The target is a histidine kinase, an NtrC-family two-component sensor kinase from unclassified Candidatus Rokubacteria.

Target sequence: MSRIGRQRRILVVEDDEMVRDAVAMMLRTDDHEVVTASTAAEALGLLERGSYDVIVSDLRIPYMDGPTFYREVKQRWPAALPRLIFMTGSAEDPESARFLRETGVPVLAKPFTPESLRQAVQRAFGAP

Starting minibinder: MPRFPRTDEERLRELLNAVRLFIKWLPSIGPEAREEFDRLYDRVMSGEFDSLDEEFDAVIDFLEKFSEYEIMRFFLEKARELQRRYRRSR

All structures and binding effects described here come from computation, not from measurement.

## Positions 17 and 75

The first mutant gives the binder leucine in place of Asn17 and methionine in place of Phe75, and it ranks worse than its parent, the starting design. In the parent, Asn17 hydrogen-bonds to the target's Asp21, which leucine cannot do, and Phe75 rests against the target's Met25. The mutant cannot be placed reliably on the target, and either swap could be responsible.

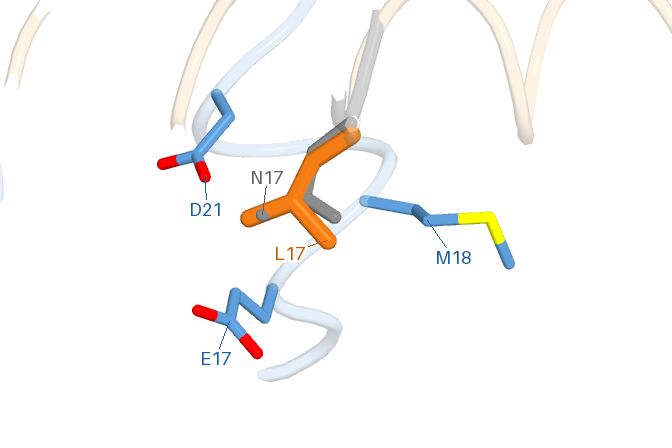
Leucine in place of Asn17, overlaid on the parent's pose, with the old side chain gray, the new one orange and the target's Glu17, Met18 and Asp21 blue. Throughout, dashed lines are the polar contacts of just the one model drawn; some don't hold up in repeat predictions, and the text doesn't count them.

## Positions 11, 17, 24 and 78

With tyrosine in place of Arg11, arginine in place of Asn17, phenylalanine in place of Lys24 and glutamine in place of Lys78, predicted affinity falls. Asn17's hydrogen bond and Lys78's contact with the target's Thr29 are the main interactions at stake. Arginine could in principle pair with the target's Asp21, but no dependable binding mode emerges.

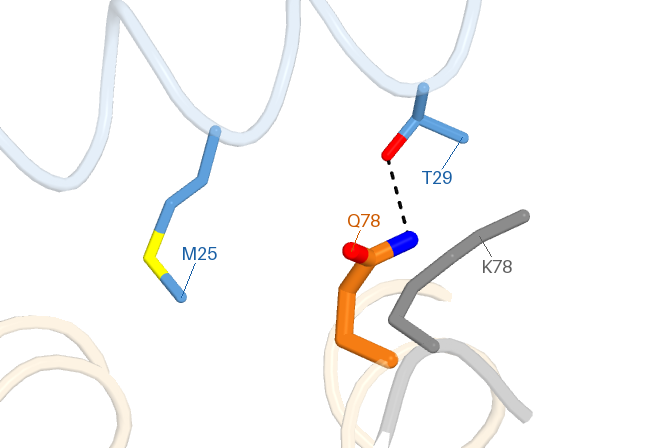
Glutamine in place of Lys78, with the target's Met25 and Thr29.

## Positions 6, 21, 22 and 24

Isoleucine in place of Arg6, glutamine in place of Leu21, arginine in place of Phe22 and glutamate in place of Lys24 are together predicted to impair binding. On the binder's first helix, Leu21 covers the target's Met18, Val19 and Ala22, while Phe22 meets its Met26 and Pro114. Polar side chains probably suit this oily surface poorly, though the mutant's placement is too uncertain to confirm it.

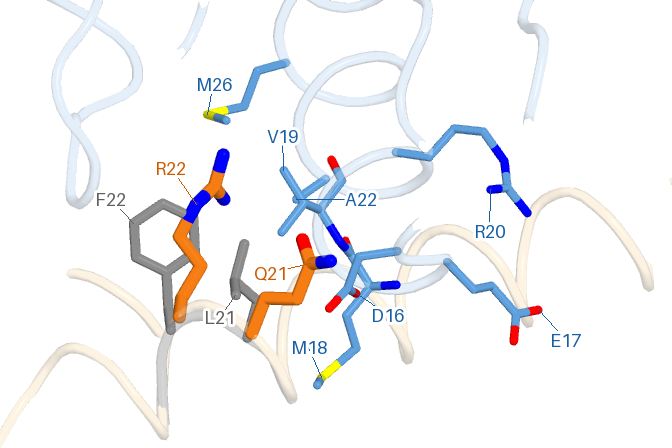
Arginine in place of Phe22 and glutamine in place of Leu21, overlaid on the parent's pose near the target's Met18, Val19, Ala22 and Met26.

## Position 20

Glutamate in place of Arg20 is expected to hurt. The binder's arginine lies along the target's Met18, and without it no clear pose is found. Glutamate offers a shorter stretch of carbon to lean on and reverses the charge, and either may matter.

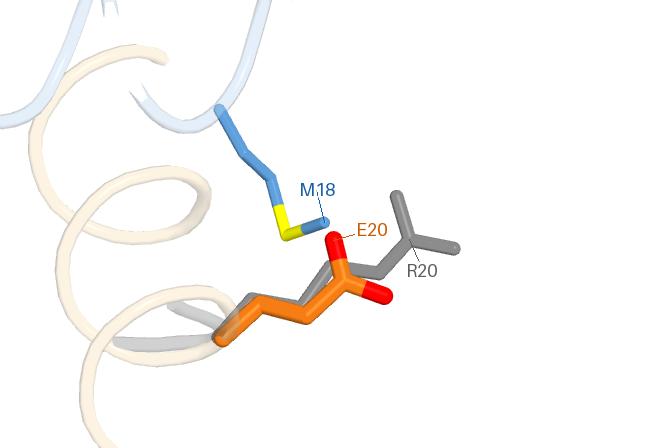
Glutamate in place of Arg20, overlaid on the parent's pose beside the target's Met18.

## Positions 1 and 6

Serine in place of Met1 and leucine in place of Arg6 are predicted to stabilize the complex greatly. Arg6, in the binder's opening loop, presses against the target's Arg28, bringing two positive charges together. Leucine keeps the contact without the repulsion, and the binder's Leu15 now reaches the target's Met25. Position 1 has no lasting contact either way, so leucine is the likelier cause, though it is not tested alone. This mutant becomes the parent.

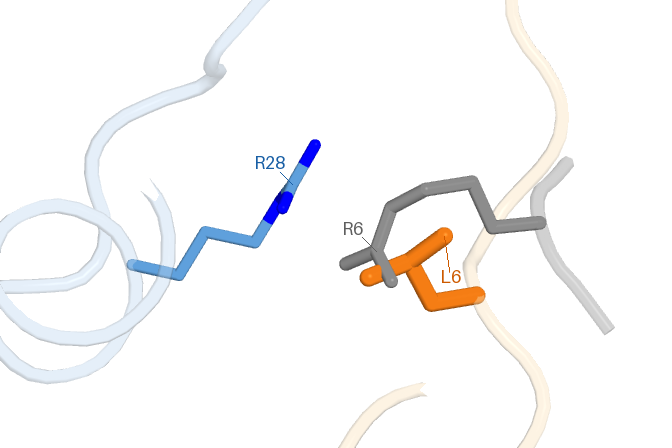
Leucine in place of Arg6, with the target's Arg28.

## Positions 20 and 75

A mutant with tyrosine in place of Arg20 and glutamine in place of Phe75 ranks far worse. The old side chains lean on the target's Met18 and Met25, respectively, and the new ones have no trustworthy placement. Glutamine is plausibly too polar a partner for methionine, but its effect cannot be separated from tyrosine's.

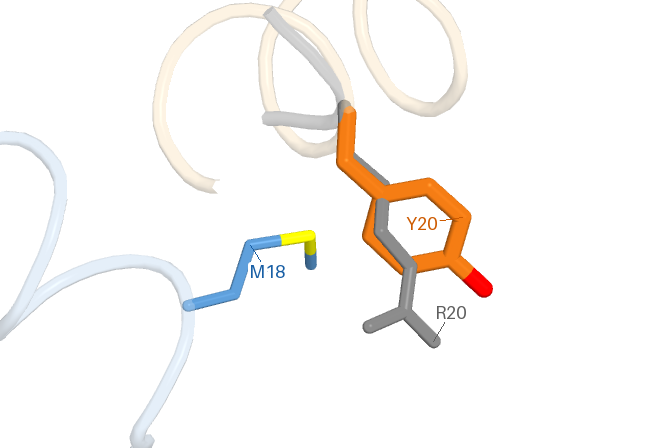
Tyrosine in place of Arg20, overlaid on the parent's pose beside the target's Met18.

## Position 21

Predicted affinity falls sharply with isoleucine in place of Leu21. Leucine fits against the target's Met18, Val19 and Ala22, whereas the mutant finds no convincing pose. Isoleucine is equally large and hydrophobic but branches nearer the backbone and favors helices less, which suggests that shape matters here.

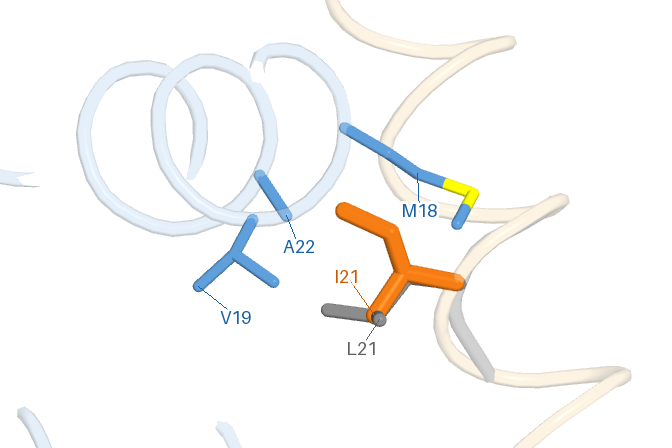
Isoleucine in place of Leu21, overlaid on the parent's pose by the target's Met18, Val19 and Ala22.

## Positions 3, 6, 75 and 78

Glutamate in place of Arg3, phenylalanine in place of Leu6, valine in place of Phe75 and arginine in place of Lys78 are predicted to destabilize the complex severely. The parent's Arg3 forms a salt bridge with the target's Glu33, which glutamate would repel. Valine also offers the target's Met25 less surface than phenylalanine does. Both are plausible costs, but the binding mode is unresolved.

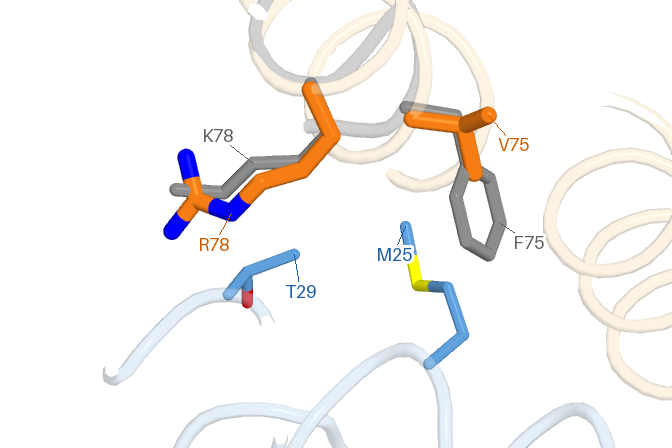
Arginine in place of Lys78 and valine in place of Phe75, overlaid on the parent's pose near the target's Met25 and Thr29.

## Position 24

Glycine in place of Lys24 is expected to hurt considerably. Lysine only grazes the target's Met18, so contacts do not explain why the pose becomes unreliable. Glycine may loosen the binder's first helix, which carries much of the interface.

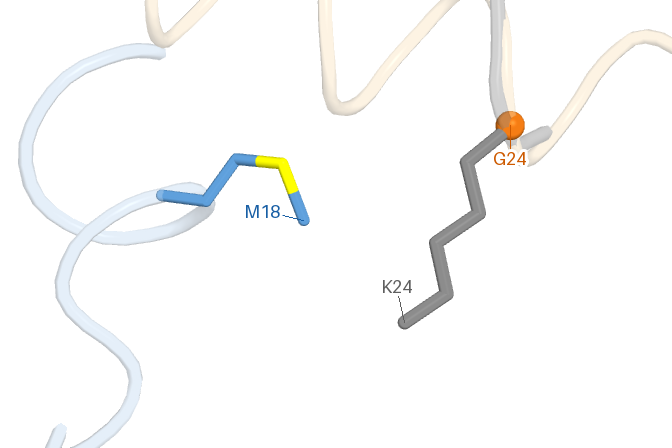
Glycine in place of Lys24, overlaid on the parent's pose beside the target's Met18.

## Positions 15, 20, 25 and 75

This mutant has isoleucine in place of Leu15, tyrosine in place of Arg20, phenylalanine in place of Trp25 and isoleucine in place of Phe75, and it ranks much worse. The parent's Trp25 spreads across the target's Lys110, Pro111 and Phe112 loop, which a smaller ring might cover less fully. The other three swaps alter contacts with the target's Met18 and Met25, and no firm pose remains to tell their effects apart.

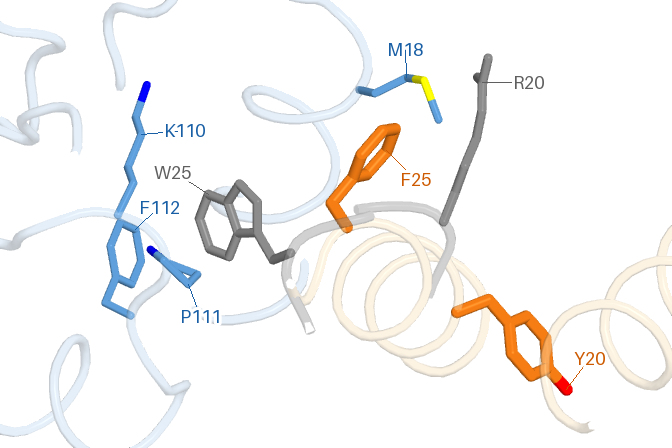
Phenylalanine in place of Trp25 and tyrosine in place of Arg20, with the target's Met18, Lys110, Pro111 and Phe112.

## Position 22

Tyrosine in place of Phe22 is predicted to improve binding. Phenylalanine touches the target's Met26, Phe112 and Pro114. Tyrosine keeps the ring against Met26 and adds a hydrogen bond to the backbone of Phe112. That bond appears to outweigh the lost packing, which includes the binder's Leu15 against the target's Met25 and its Leu21 against the target's Ala22. The swap is carried forward.

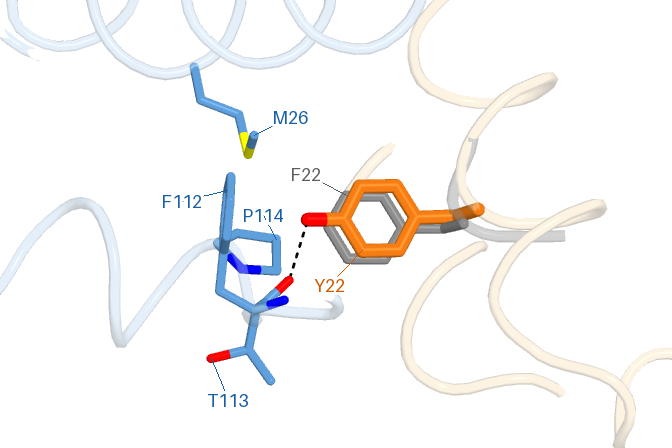
Tyrosine in place of Phe22, with the target's Met26, Phe112 and Pro114.

## Positions 22 and 74

With phenylalanine in place of Tyr22 and tyrosine in place of Phe74, predicted affinity drops steeply. Position 22 regains contact with the target's Pro114 but loses the backbone hydrogen bond. Position 74, on the binder's fourth helix, meets the target's Met26 and Pro114 with either ring. The lost bond probably contributes, but Tyr74 may too.

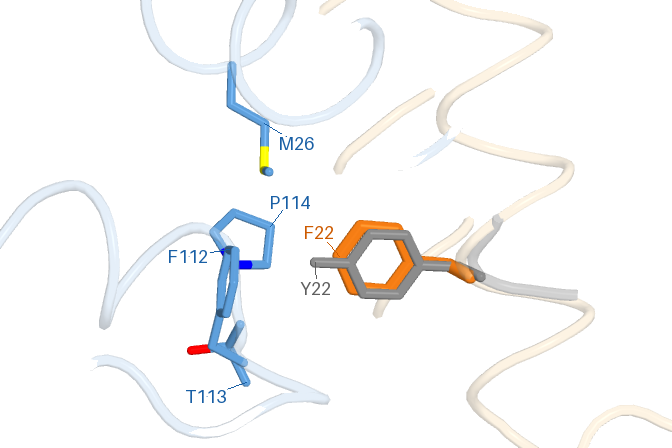
Phenylalanine in place of Tyr22, with the target's Met26, Phe112 and Pro114.

## Positions 15 and 71

Arginine in place of Leu15 and glutamate in place of Ile71 are predicted to impair binding badly. In the parent, Leu15 brushes the target's Met25 and Ile71 sits against its Pro114. Charges next to these nonpolar residues would be costly to bury, which may be why no credible pose forms.

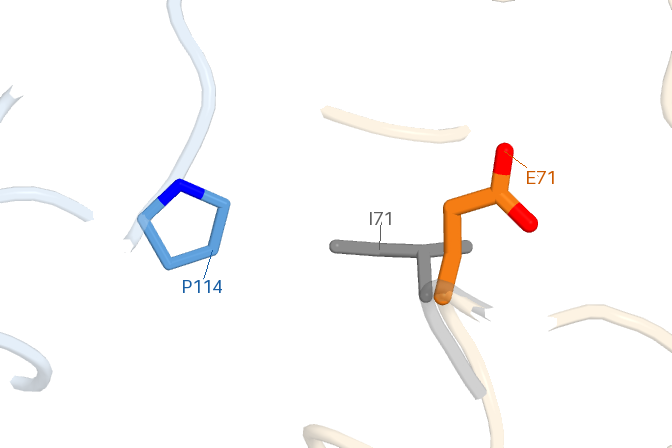
Glutamate in place of Ile71, overlaid on the parent's pose beside the target's Pro114.

## Position 74

On its own, tyrosine in place of Phe74 ranks far worse. The ring stays against the target's Pro114 but loses its Met26, and the binder shifts. The added hydroxyl gains no hydrogen bond and may be hard to accommodate with this parent's surrounding side chains.

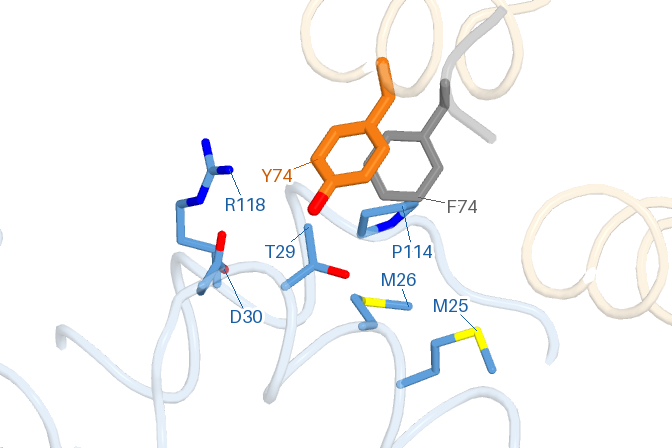
Tyrosine in place of Phe74, with the target's Met26, Thr29, Pro114 and Arg118.

## Positions 11, 14, 24 and 25

A large fall in predicted affinity follows from tyrosine in place of Arg11, tryptophan in place of Glu14, tyrosine in place of Lys24 and asparagine in place of Trp25. Although Glu14 sits near the like-charged Asp21 of the target, it forms a salt bridge with the target's Arg28. Tryptophan cannot replace that bridge, and asparagine lacks Trp25's broad face for the target's loop. The pose is uncertain, so these remain inferences.

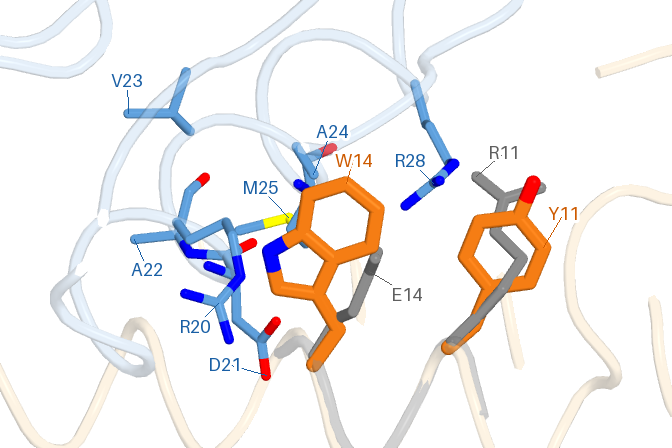
Tryptophan in place of Glu14 and tyrosine in place of Arg11, overlaid on the parent's pose near the target's Asp21, Met25 and Arg28.

## Positions 17, 43, 55 and 78

Lysine in place of Asn17, glutamate in place of Arg43, leucine in place of Glu55 and glutamine in place of Lys78 are expected to hurt greatly. Lys17 only skims the target's Glu17 and Asp21, giving up the hydrogen bond without gaining a salt bridge. Gln78 loosens from the target's Thr29, while positions 43 and 55 stay out of contact. The binder's Tyr22 picks up the target's Pro111, but its Leu6 and Glu14 both lose the target's Arg28, so the damage seems to extend beyond the swapped sites.

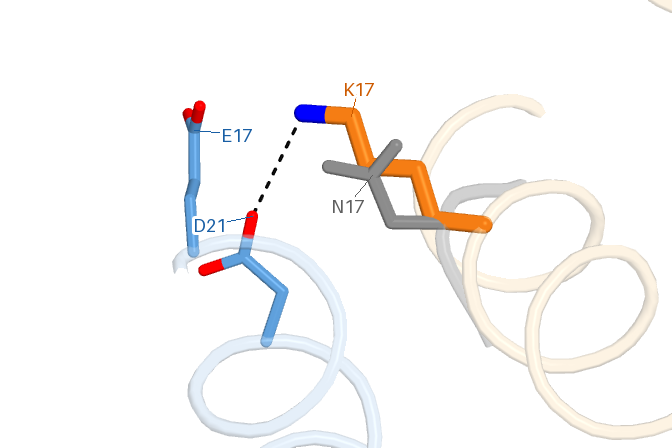
Lysine in place of Asn17, with the target's Glu17 and Asp21.

## Positions 2, 38, 74 and 78

Predicted affinity rises with serine in place of Pro2, lysine in place of Asp38, tyrosine in place of Phe74 and alanine in place of Lys78. Where proline has no steady contact, Ser2 lies against the target's Val35 and hydrogen-bonds to the backbone of its Thr36. Lys38 makes no lasting contact, and Ala78 largely withdraws from the target's Thr29. The binder's Arg11, Glu14 and Leu15 gain packing against the target's Arg28, Ala24 and Met25, respectively.

Tyr74, costly alone, here keeps both the target's Met26 and Pro114. The small alanine one turn away may give it room, or the other swaps may offset its cost. All four are kept.

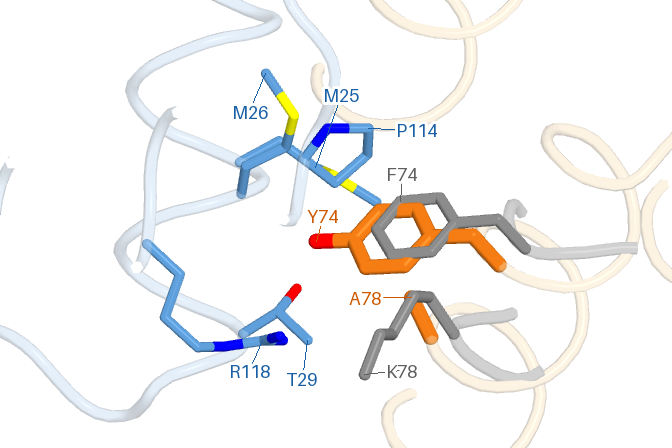
Tyrosine in place of Phe74 and alanine in place of Lys78, with the target's Met25, Met26, Thr29 and Pro114.

## The resulting design

That mutant is the best overall and ranks far better than the start, with a confidently predicted interface. It carries Ser1, Ser2, Leu6, Tyr22, Lys38, Tyr74 and Ala78.

Final sequence: SSRFPLTDEERLRELLNAVRLYIKWLPSIGPEAREEFKRLYDRVMSGEFDSLDEEFDAVIDFLEKFSEYEIMRYFLEAARELQRRYRRSR

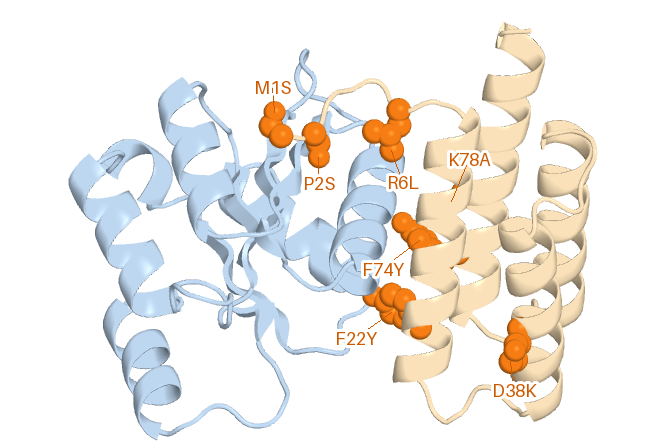
The final complex, with the target pale blue, the binder pale orange and side chains that differ from the start as orange spheres.

## What the target wants

The predictions favor a hydrophobic face built from the binder's first and fourth helices. Leu21 covers the target's Met18 and Val19, Leu15 and Phe75 meet its Met25, and Trp25 spans its Lys110 to Phe112 loop. The binder's Ile71 and an aromatic ring at 74 cover the target's Pro114. Position 22 does best with tyrosine, which both touches the target's Met26 and bonds to its Phe112 backbone.

Around this face, the predictions favor keeping the binder's Asn17 for the target's Asp21, Arg20 for its Met18, and Glu14 for its Arg28, with uncharged leucine at binder position 6. The binder's Ser2 and Arg85 add a backbone hydrogen bond at the target's Thr36 and a salt bridge to its Asp31.

Single swaps argue against glutamate at binder position 20, isoleucine at 21, glycine at 24, and tyrosine at 74 without accompanying changes. Combined swaps suggest, less firmly, avoiding charges in the hydrophobic face, smaller side chains at 25 and 75, and a positive charge at 6 beside the target's Arg28.